Side-chain replacements in a nanobody against an S1-like domain

The target was an S1-like domain-containing protein from the PVC group of bacteria. Its binding site combined a hydrophobic strand surface (Ile17, Val21, Val33, Phe35 and Met64) with charged residues, including Arg23, Arg38, Lys41, Arg56 and Asp61.

Target sequence: MCKKEIIRLDAKVEGVISESVFRAVLANGHKLVAFAGRENKERACPIRLGDTIQVRMSPYDMSMGQIVWDSEIEANT

Starting nanobody sequence: QVQLVESGGGLVQAGDSLRLACAASGITFKNYVWGWFRQAPGKEREYIARILNFVDPPYYADSVKGRYTISRDNAKNTAYLQMNSLKPEDTANYYCAAIGIEDYDPDGDDFAYWGQGTQVTVSS

Folding the sequences together gives this model.
């Protein structure tokens, strides 16, 4: 279906599940699970409670988001 | 070596309930995503429900929201799909799928492991 309709939003980390998986919340209070992909697992190690992260997610399932990093996104802008 | 086996499909009447199960073997990754899909004849496969094995809540497509409930039993490596108030429009092959969270991609919704499907037929 609309597999290419991906949105990117800032979220604040509310909990740490593992070194690469976190509970997070959007500015509007919507809660989600944020995760780092395999290639970015090491980049997620310094993420701590209270940090702001950017996630990419489907608008049809906003309960999960893949963490992306600002330098990668800004380089493409 | 990961295998998913669906069970619980069959022929039922409109308004009936049915419970599907998906038993997994060979999973070696700790955090993973269960998905349920369905495909009616001549239609594209529909992503209908998802549950993580490690946190809540689940996700449901609008077409089944309020009628279907996905759940899991981690001790048995099994996911379930409870389907209530079934309609003829729910007739389809139902597939379970799984993927480790680190390999999940929101872009594609591509899962790494799939069952062979179980047929659910709802008559008037």
């Amino acid at each position: 279906m609309c597999k290419k309709e991906i949105i990117r939003l800032d979220a604040k980390v509310e909990g740490v599940i593992s070194e690469s998986v976190f509970r997070a919340v959007l500015a509007n209070g919507h809660k989600l699970v944020a995760f780092a992909g395999r290639e970015n697992k090491e980049r997620a190690c310094p993420i701590r409670l209270g940090d702001t992260i950017q996630v990419r997610m489907s608008p049809y399932d906003m309960s999960m988001g893949q963490i992306v990093w600002d330098s990668e996104i800004e380089a493409n802008t | 070596q990961v295998q998913l086996v669906e069970s619980g499909g069959g022929l039922v009447q409109a308004g009936d309930s049915l419970r599907l199960a998906c038993a997994a073997s060979g999973i070696t990754f700790k955090n993973y995503v269960w998905g349920w899909f369905r495909q009616a004849p001549g239609k594209e496969r529909e992503y209908i429900a998802r549950i993580l094995n490690f946190v809540d809540p689940p996700y449901y497509a609008d077409s089944v929201k309020g009628r279907y409930t996905i759940s899991r039993d981690n001790a048995k490596n099994t996911a379930y799909l409870q389907m209530n108030s079934l309609k003829p429009e729910d007739t389809a092959n139902y597939y379970c799928a799984a993927i480790g969270i680190e390999d999940y991609d929101p872009d594609g919704d591509d899962f790494a492991y799939w069952g062979q499907g179980t047929q659910v037929t709802v008559s008037s």

All structures and binding effects were computed rather than measured, and the predictions may be mistaken. Residues were numbered sequentially along each chain, not by an antibody scheme. Replacements always refer to the nanobody, and each variant was built on and compared with the reference, the best design up to that point. Initially this was the starting nanobody, which engaged the target mainly through its CDR2 and CDR3 loops.

Phe54Glu + Gly108Ala was predicted to bind less tightly than the reference. In CDR2, Phe54 had rested against target Ile17, Val21 and Val33, whereas glutamate made no stable contact. Position 108 in CDR3 had no stable contact as either residue. Exchanging a ring for a charge beside a hydrophobic patch was the likelier cause, although the pair did not separate the effects.

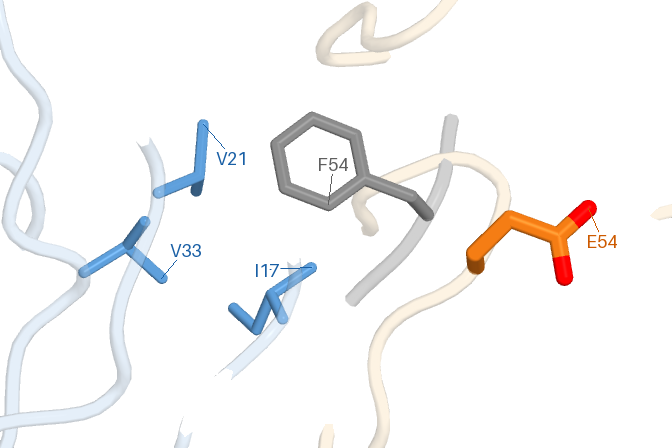
Phe54Glu beside target Ile17, Val21 and Val33, with the old side chain in gray, the new one in orange and target residues in blue. The close-ups each come from a single predicted structure, whose polar contacts are dashed; the text follows the consensus of the predictions, so the two can differ.

Relative to the reference, Tyr59His gave an equivalent predicted binder. Both rings lay against target Asp61, suggesting that this CDR2 contact did not need the larger tyrosine. Tyr59 was retained.

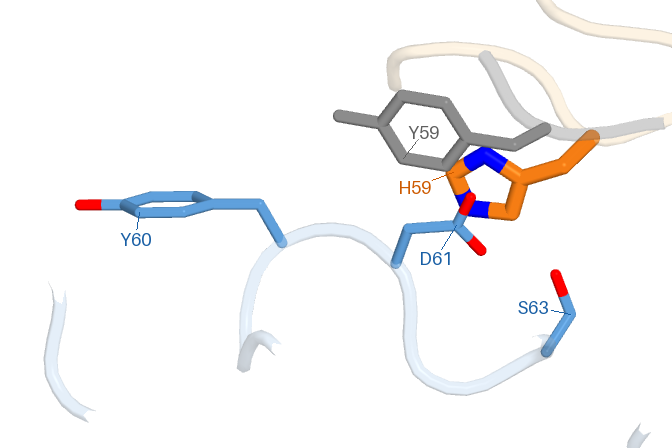
Tyr59His with target Tyr60, Asp61 and Ser63.

With Asn31Phe, binding was expected to improve. Asn31 in CDR1 had only grazed target Ser18 and Val21, while phenylalanine settled against Ile17 and Ser18. The ring probably covered nonpolar surface that the short amide had left exposed. This variant became the reference.

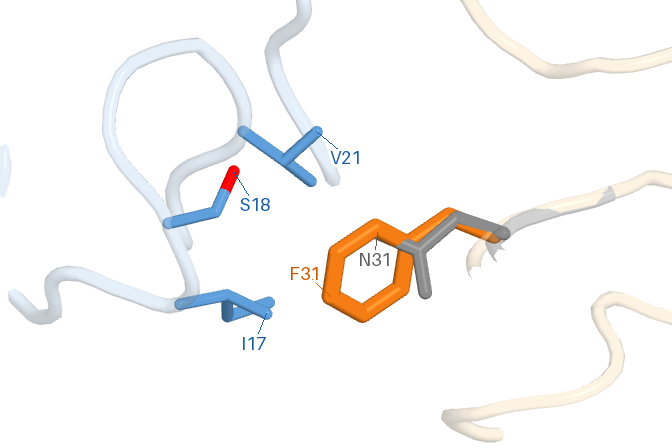
Asn31Phe with target Ile17, Ser18 and Val21.

The Glu102Asp variant performed worse than the reference in the model. Glu102 in CDR3 had formed salt bridges with target Arg38 and Lys41, along with a backbone hydrogen bond to Arg38. Aspartate kept the backbone bond and the Lys41 pairing but lost the Arg38 salt bridge, probably because it was too short to serve both basic residues.

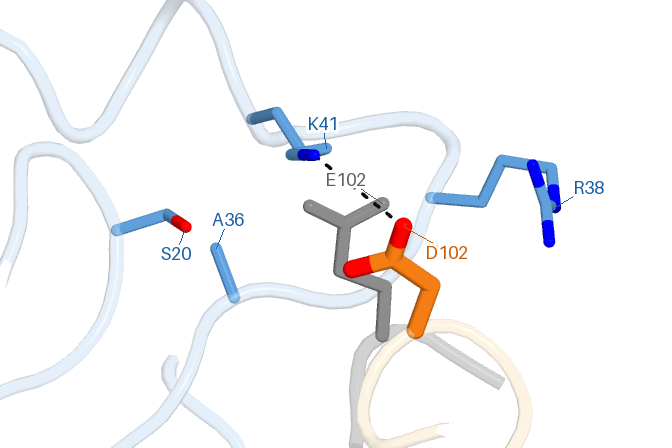
Glu102Asp with target Ser20, Ala36, Arg38 and Lys41.

The modeled complex suggested that Glu102Tyr + Pro106Thr greatly loosened binding. Tyrosine stayed against target Arg38 and Lys41 and hydrogen-bonded to Ser20, but could not form salt bridges. Pro106 in CDR3 had contacted target Phe35, Met57 and Gln66; threonine exchanged Met57 for Gly65 and added a backbone hydrogen bond to Ser58. Binder Phe54 also lost contact with target Val33. Both the missing charge and the loss of proline's rigidity could have contributed.

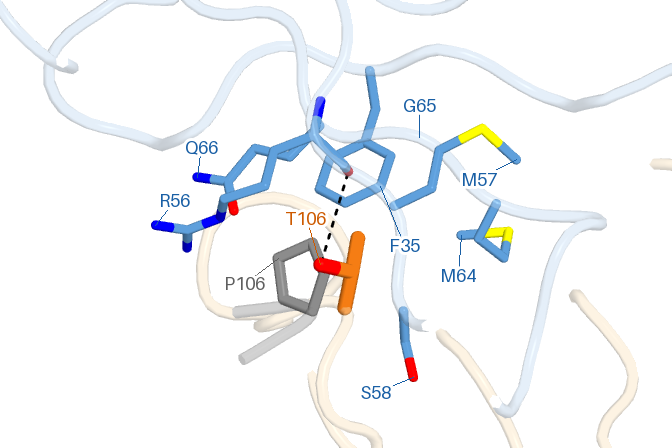
Pro106Thr with target Phe35, Arg56, Met57, Ser58, Met64, Gly65 and Gln66.

The Phe54Leu variant was predicted to bind more weakly. Leucine held none of the ring's contacts with target Ile17, Val21 and Val33, and neighboring binder Leu52 also lost target Val33. Hydrophobicity alone thus appeared insufficient, and the patch seemed to need the reach and flat face of the ring.

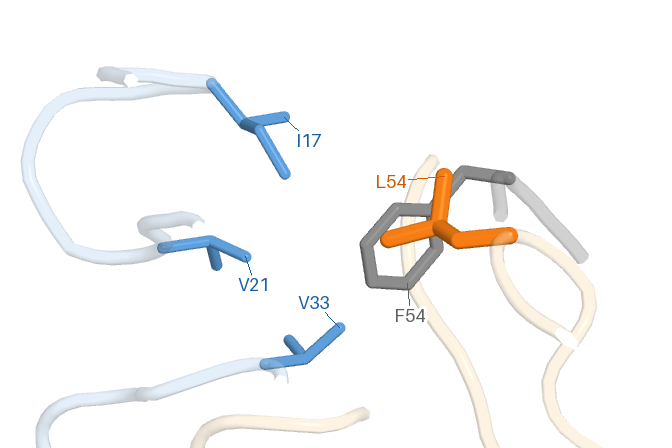
Phe54Leu with target Ile17, Val21 and Val33.

Tyr104Arg probably weakened binding, according to the model. Tyr104 in CDR3 had lain against target Phe35 and Met64, and arginine kept only Phe35. A flexible, charged chain was plausibly a poorer partner for these nonpolar residues than an aromatic ring.

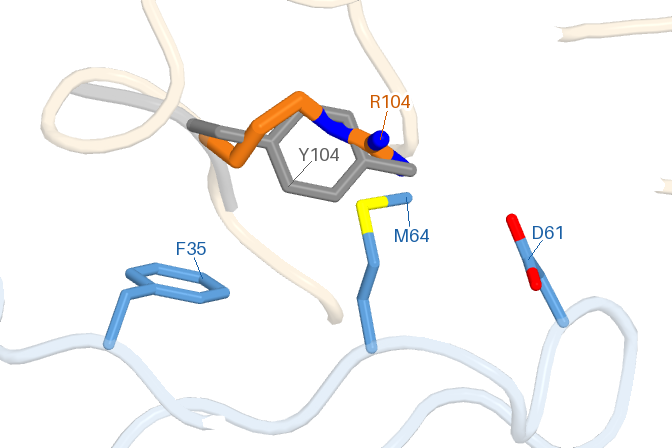
Tyr104Arg with target Phe35, Asp61 and Met64.

Compared with the reference, Asp107Glu yielded a binder of similar predicted strength. In this reference, Asp107 in CDR3 touched only target Ile6. The longer glutamate kept that contact and formed a salt bridge with Arg56, but the ion pair brought no evident benefit, and the replacement was not kept.

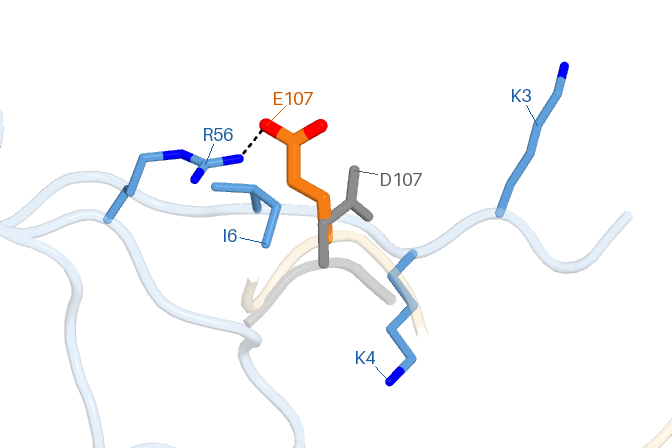
Asp107Glu with target Lys3, Lys4, Ile6 and Arg56.

Given Pro106Met, the model expected diminished binding. Methionine kept target Phe35 and Met57, lost Gln66 and reached Arg56, Met64 and Gly65, while binder Asp105 lost its salt bridge to target Arg56. Broader contact therefore did not help, possibly because proline's compact ring had held the loop in a suitable shape.

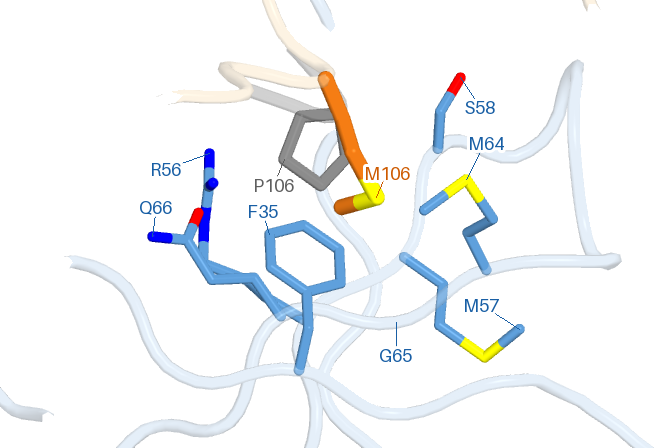
Pro106Met with target Phe35, Arg56, Met57, Ser58, Met64, Gly65 and Gln66.

The Val55Arg + Pro57Asn variant outperformed the reference in the prediction. In CDR2, Val55 had touched target Arg23, and arginine did so too while bringing like charges close together. Pro57 had made no stable contact, and asparagine only brushed target Val33, Ser63 and Met64. Binder Arg50 lost its hydrogen bond to target Ser63. These contacts did not explain the gain. Both replacements were carried into the new reference.

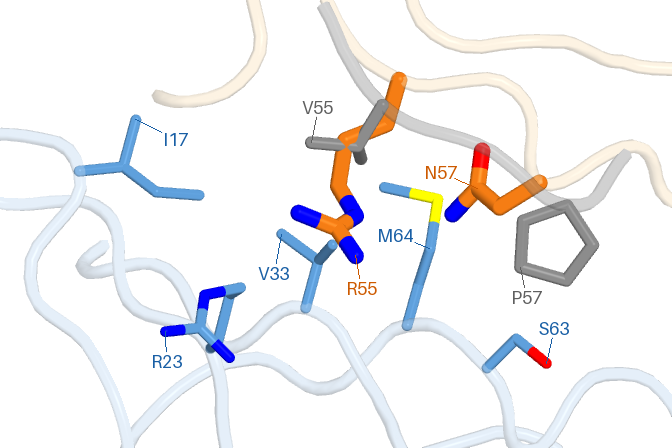
Val55Arg + Pro57Asn with target Ile17, Arg23, Val33, Ser63 and Met64.

Modeling indicated that Phe31Ile loosened binding substantially. Isoleucine contacted target Val21 but gave up the ring's contacts with Ile17 and Ser18. As at position 54, an aliphatic side chain seemed unable to cover the same surface as phenylalanine.

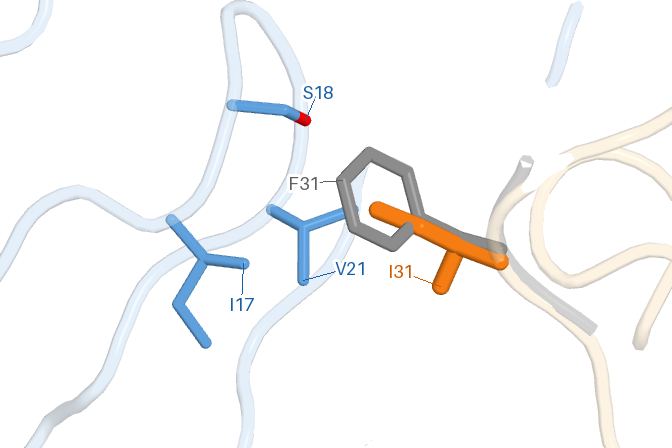
Phe31Ile with target Ile17, Ser18 and Val21.

The Phe54Val variant bound far more weakly in the model. Valine made no lasting contact with target Ile17, Val21 or Val33. Binder Phe31 picked up target Val21, and binder Arg50 regained its bond to target Ser63, but neither compensated. The result agreed with the leucine variant in pointing to a need for a large ring.

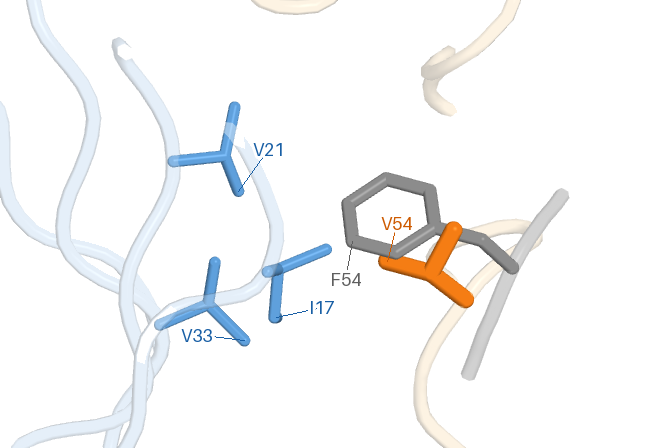
Phe54Val with target Ile17, Val21 and Val33.

Asp107Ala was predicted to bind more tightly than the reference. In this reference, Asp107 contacted target Ile6 and formed a salt bridge with Arg56; alanine kept only the Ile6 contact. Together with the neutral glutamate result, this suggested that a carboxylate here gained little from Arg56, which already paired with binder Asp105, and that a small nonpolar group better suited Ile6. This variant became the reference.

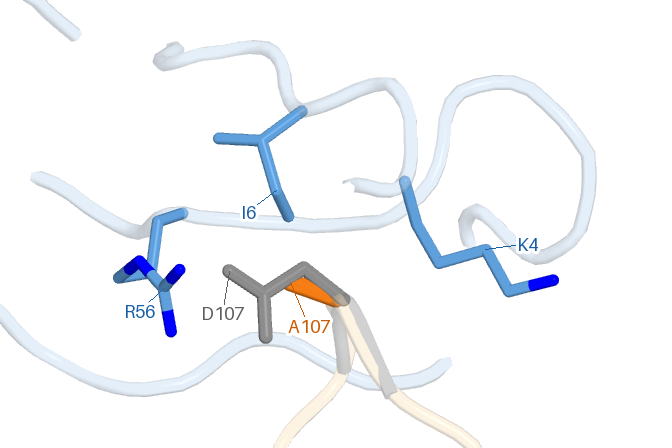
Asp107Ala with target Lys4, Ile6 and Arg56.

Relative to the reference, Phe29Tyr made a much poorer predicted binder. Phe29 in CDR1 had no stable target contact, and the variant could not be placed on the target with confidence, so contacts offered no explanation. Phenylalanine at this position often points into the nanobody core, where an added hydroxyl might have disturbed the loop.

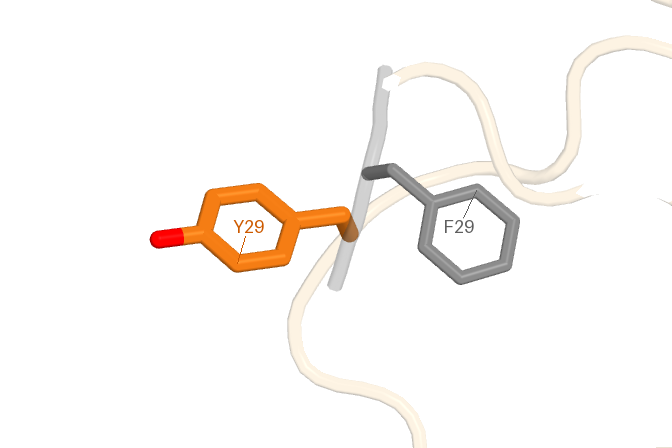
Phe29Tyr laid onto the earlier design's pose, with no target residue close enough to be drawn.

With Arg50Lys + Tyr59His, binding was expected to decline. Lysine preserved the CDR2 arginine's salt bridge to target Asp61 and its contact with Met64. Histidine stayed against Asp61 and replaced tyrosine's packing against target Tyr60 with a hydrogen bond to that residue's backbone. CDR3 contacts also shifted, with binder Ile101 losing target Met64 and binder Pro106 exchanging target Met57 for Met64. The earlier neutral result for Tyr59His cast suspicion on lysine, but it came from a different reference.

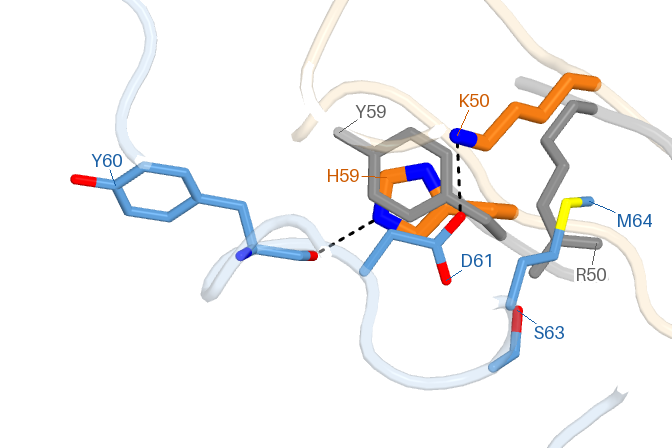
Arg50Lys + Tyr59His with target Tyr60, Asp61, Ser63 and Met64.

The Phe31Asp + Arg50Lys variant fared far worse than the reference in the model. Aspartate gave up the ring's packing against target Ile17 and Ser18 and only skimmed Ser18 and Val21. Lysine maintained the Asp61 salt bridge and Met64 contact and added a hydrogen bond to Ser63. Binder Phe54 lost target Val33. Reduced hydrophobic coverage was a plausible cause, but the share of each replacement was unresolved.

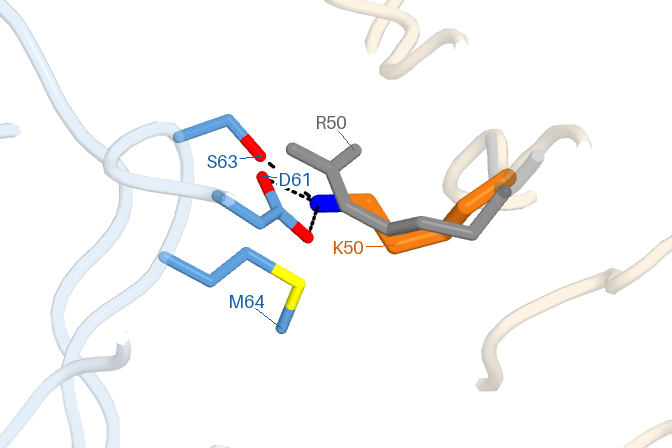
Arg50Lys with target Asp61, Ser63 and Met64.

The modeled complex suggested that Arg55Val left binding essentially unchanged. Restoring valine removed the like-charge approach to target Arg23 and gave a contact with target Val33 instead. Arginine thus seemed dispensable, implying that the earlier paired gain owed more to Pro57Asn, perhaps through an altered CDR2 backbone. Arg55 remained in the reference.

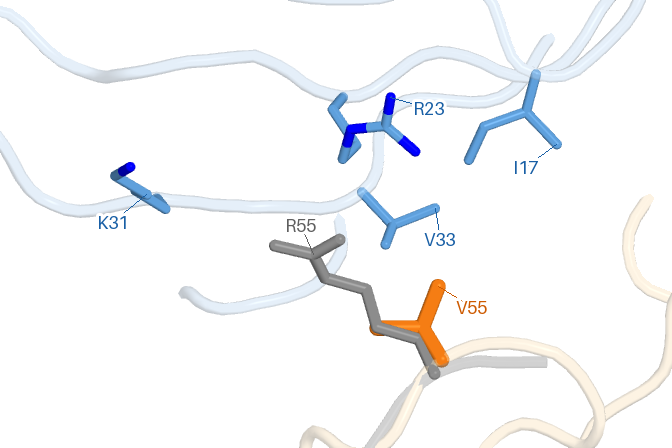
Arg55Val with target Ile17, Arg23, Lys31 and Val33.

The Val33Ser variant was predicted to bind much more weakly. This CDR1 position of the binder only grazed target Met64 as either residue. Elsewhere, binder Tyr59 lost target Tyr60 and binder Pro106 lost target Phe35, although binder Asp110 gained a salt bridge to target Lys4. The valine may therefore have supported the surrounding loops more than it gripped the target.

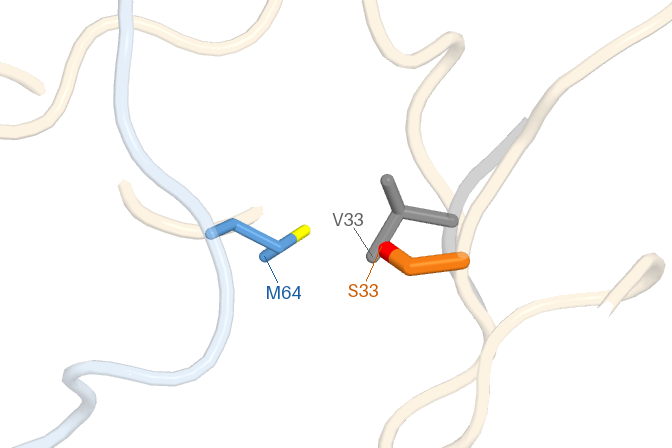
Binder Val33Ser with target Met64.

Phe31Asp alone probably bound less tightly than the reference, by the model's estimate. Aspartate again made only glancing contact with target Ser18 and Val21 in place of the ring's packing against Ile17 and Ser18, and binder Ile101 lost target Met64. The penalty was smaller than in combination with Arg50Lys, suggesting that lysine had added to that loss.

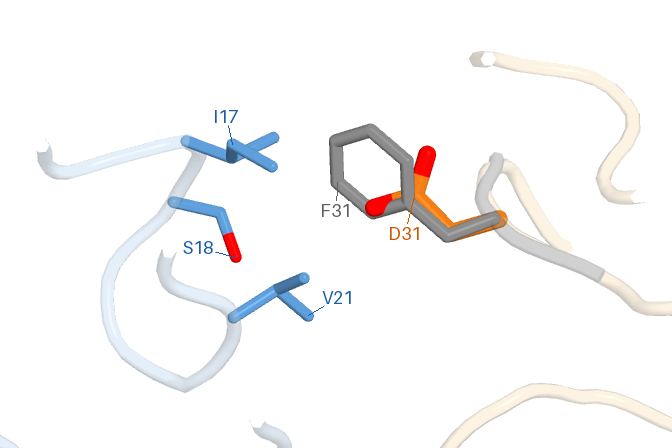
Phe31Asp with target Ile17, Ser18 and Val21.

The best design overall carried Asn31Phe + Val55Arg + Pro57Asn + Asp107Ala. It was predicted to bind far better than the starting nanobody, and its interface was modeled with confidence.

Final nanobody sequence: QVQLVESGGGLVQAGDSLRLACAASGITFKFYVWGWFRQAPGKEREYIARILNFRDNPYYADSVKGRYTISRDNAKNTAYLQMNSLKPEDTANYYCAAIGIEDYDPAGDDFAYWGQGTQVTVSS

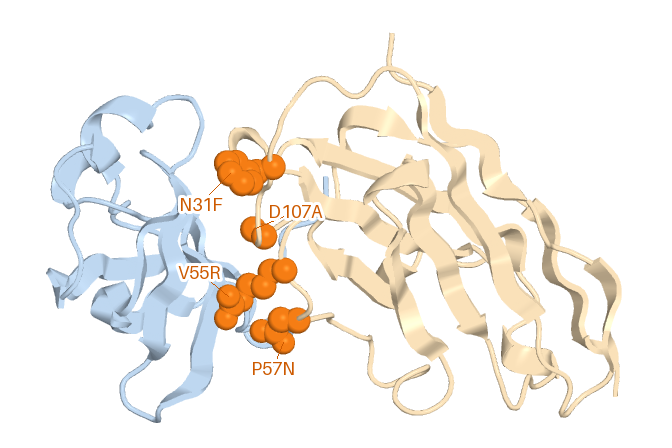
The whole final complex, with the target in pale blue, the binder in pale orange and side chains that differ from the start as orange spheres.

Overall, the predictions favored aromatic rings over the target's hydrophobic surface: binder Phe31 against Ile17 and Ser18, Phe54 against Ile17, Val21 and Val33, and Tyr104 against Phe35 and Met64. Around these, they favored a full-length glutamate at binder position 102 for target Arg38 and Lys41, proline at 106 beside target Phe35, and a small nonpolar residue at 107 beside target Ile6. With less certainty, they preferred arginine at 50 opposite target Asp61, and asparagine over proline at 57. Positions 55 and 59 tolerated the alternatives tested singly.

The predictions argued against aliphatic or charged substitutes for the rings at 31 and 54, arginine at 104, and shortening or neutralizing the acid at 102. They also favored preserving binder Phe29 and Val33, which appeared to matter despite having little or no direct contact with the target.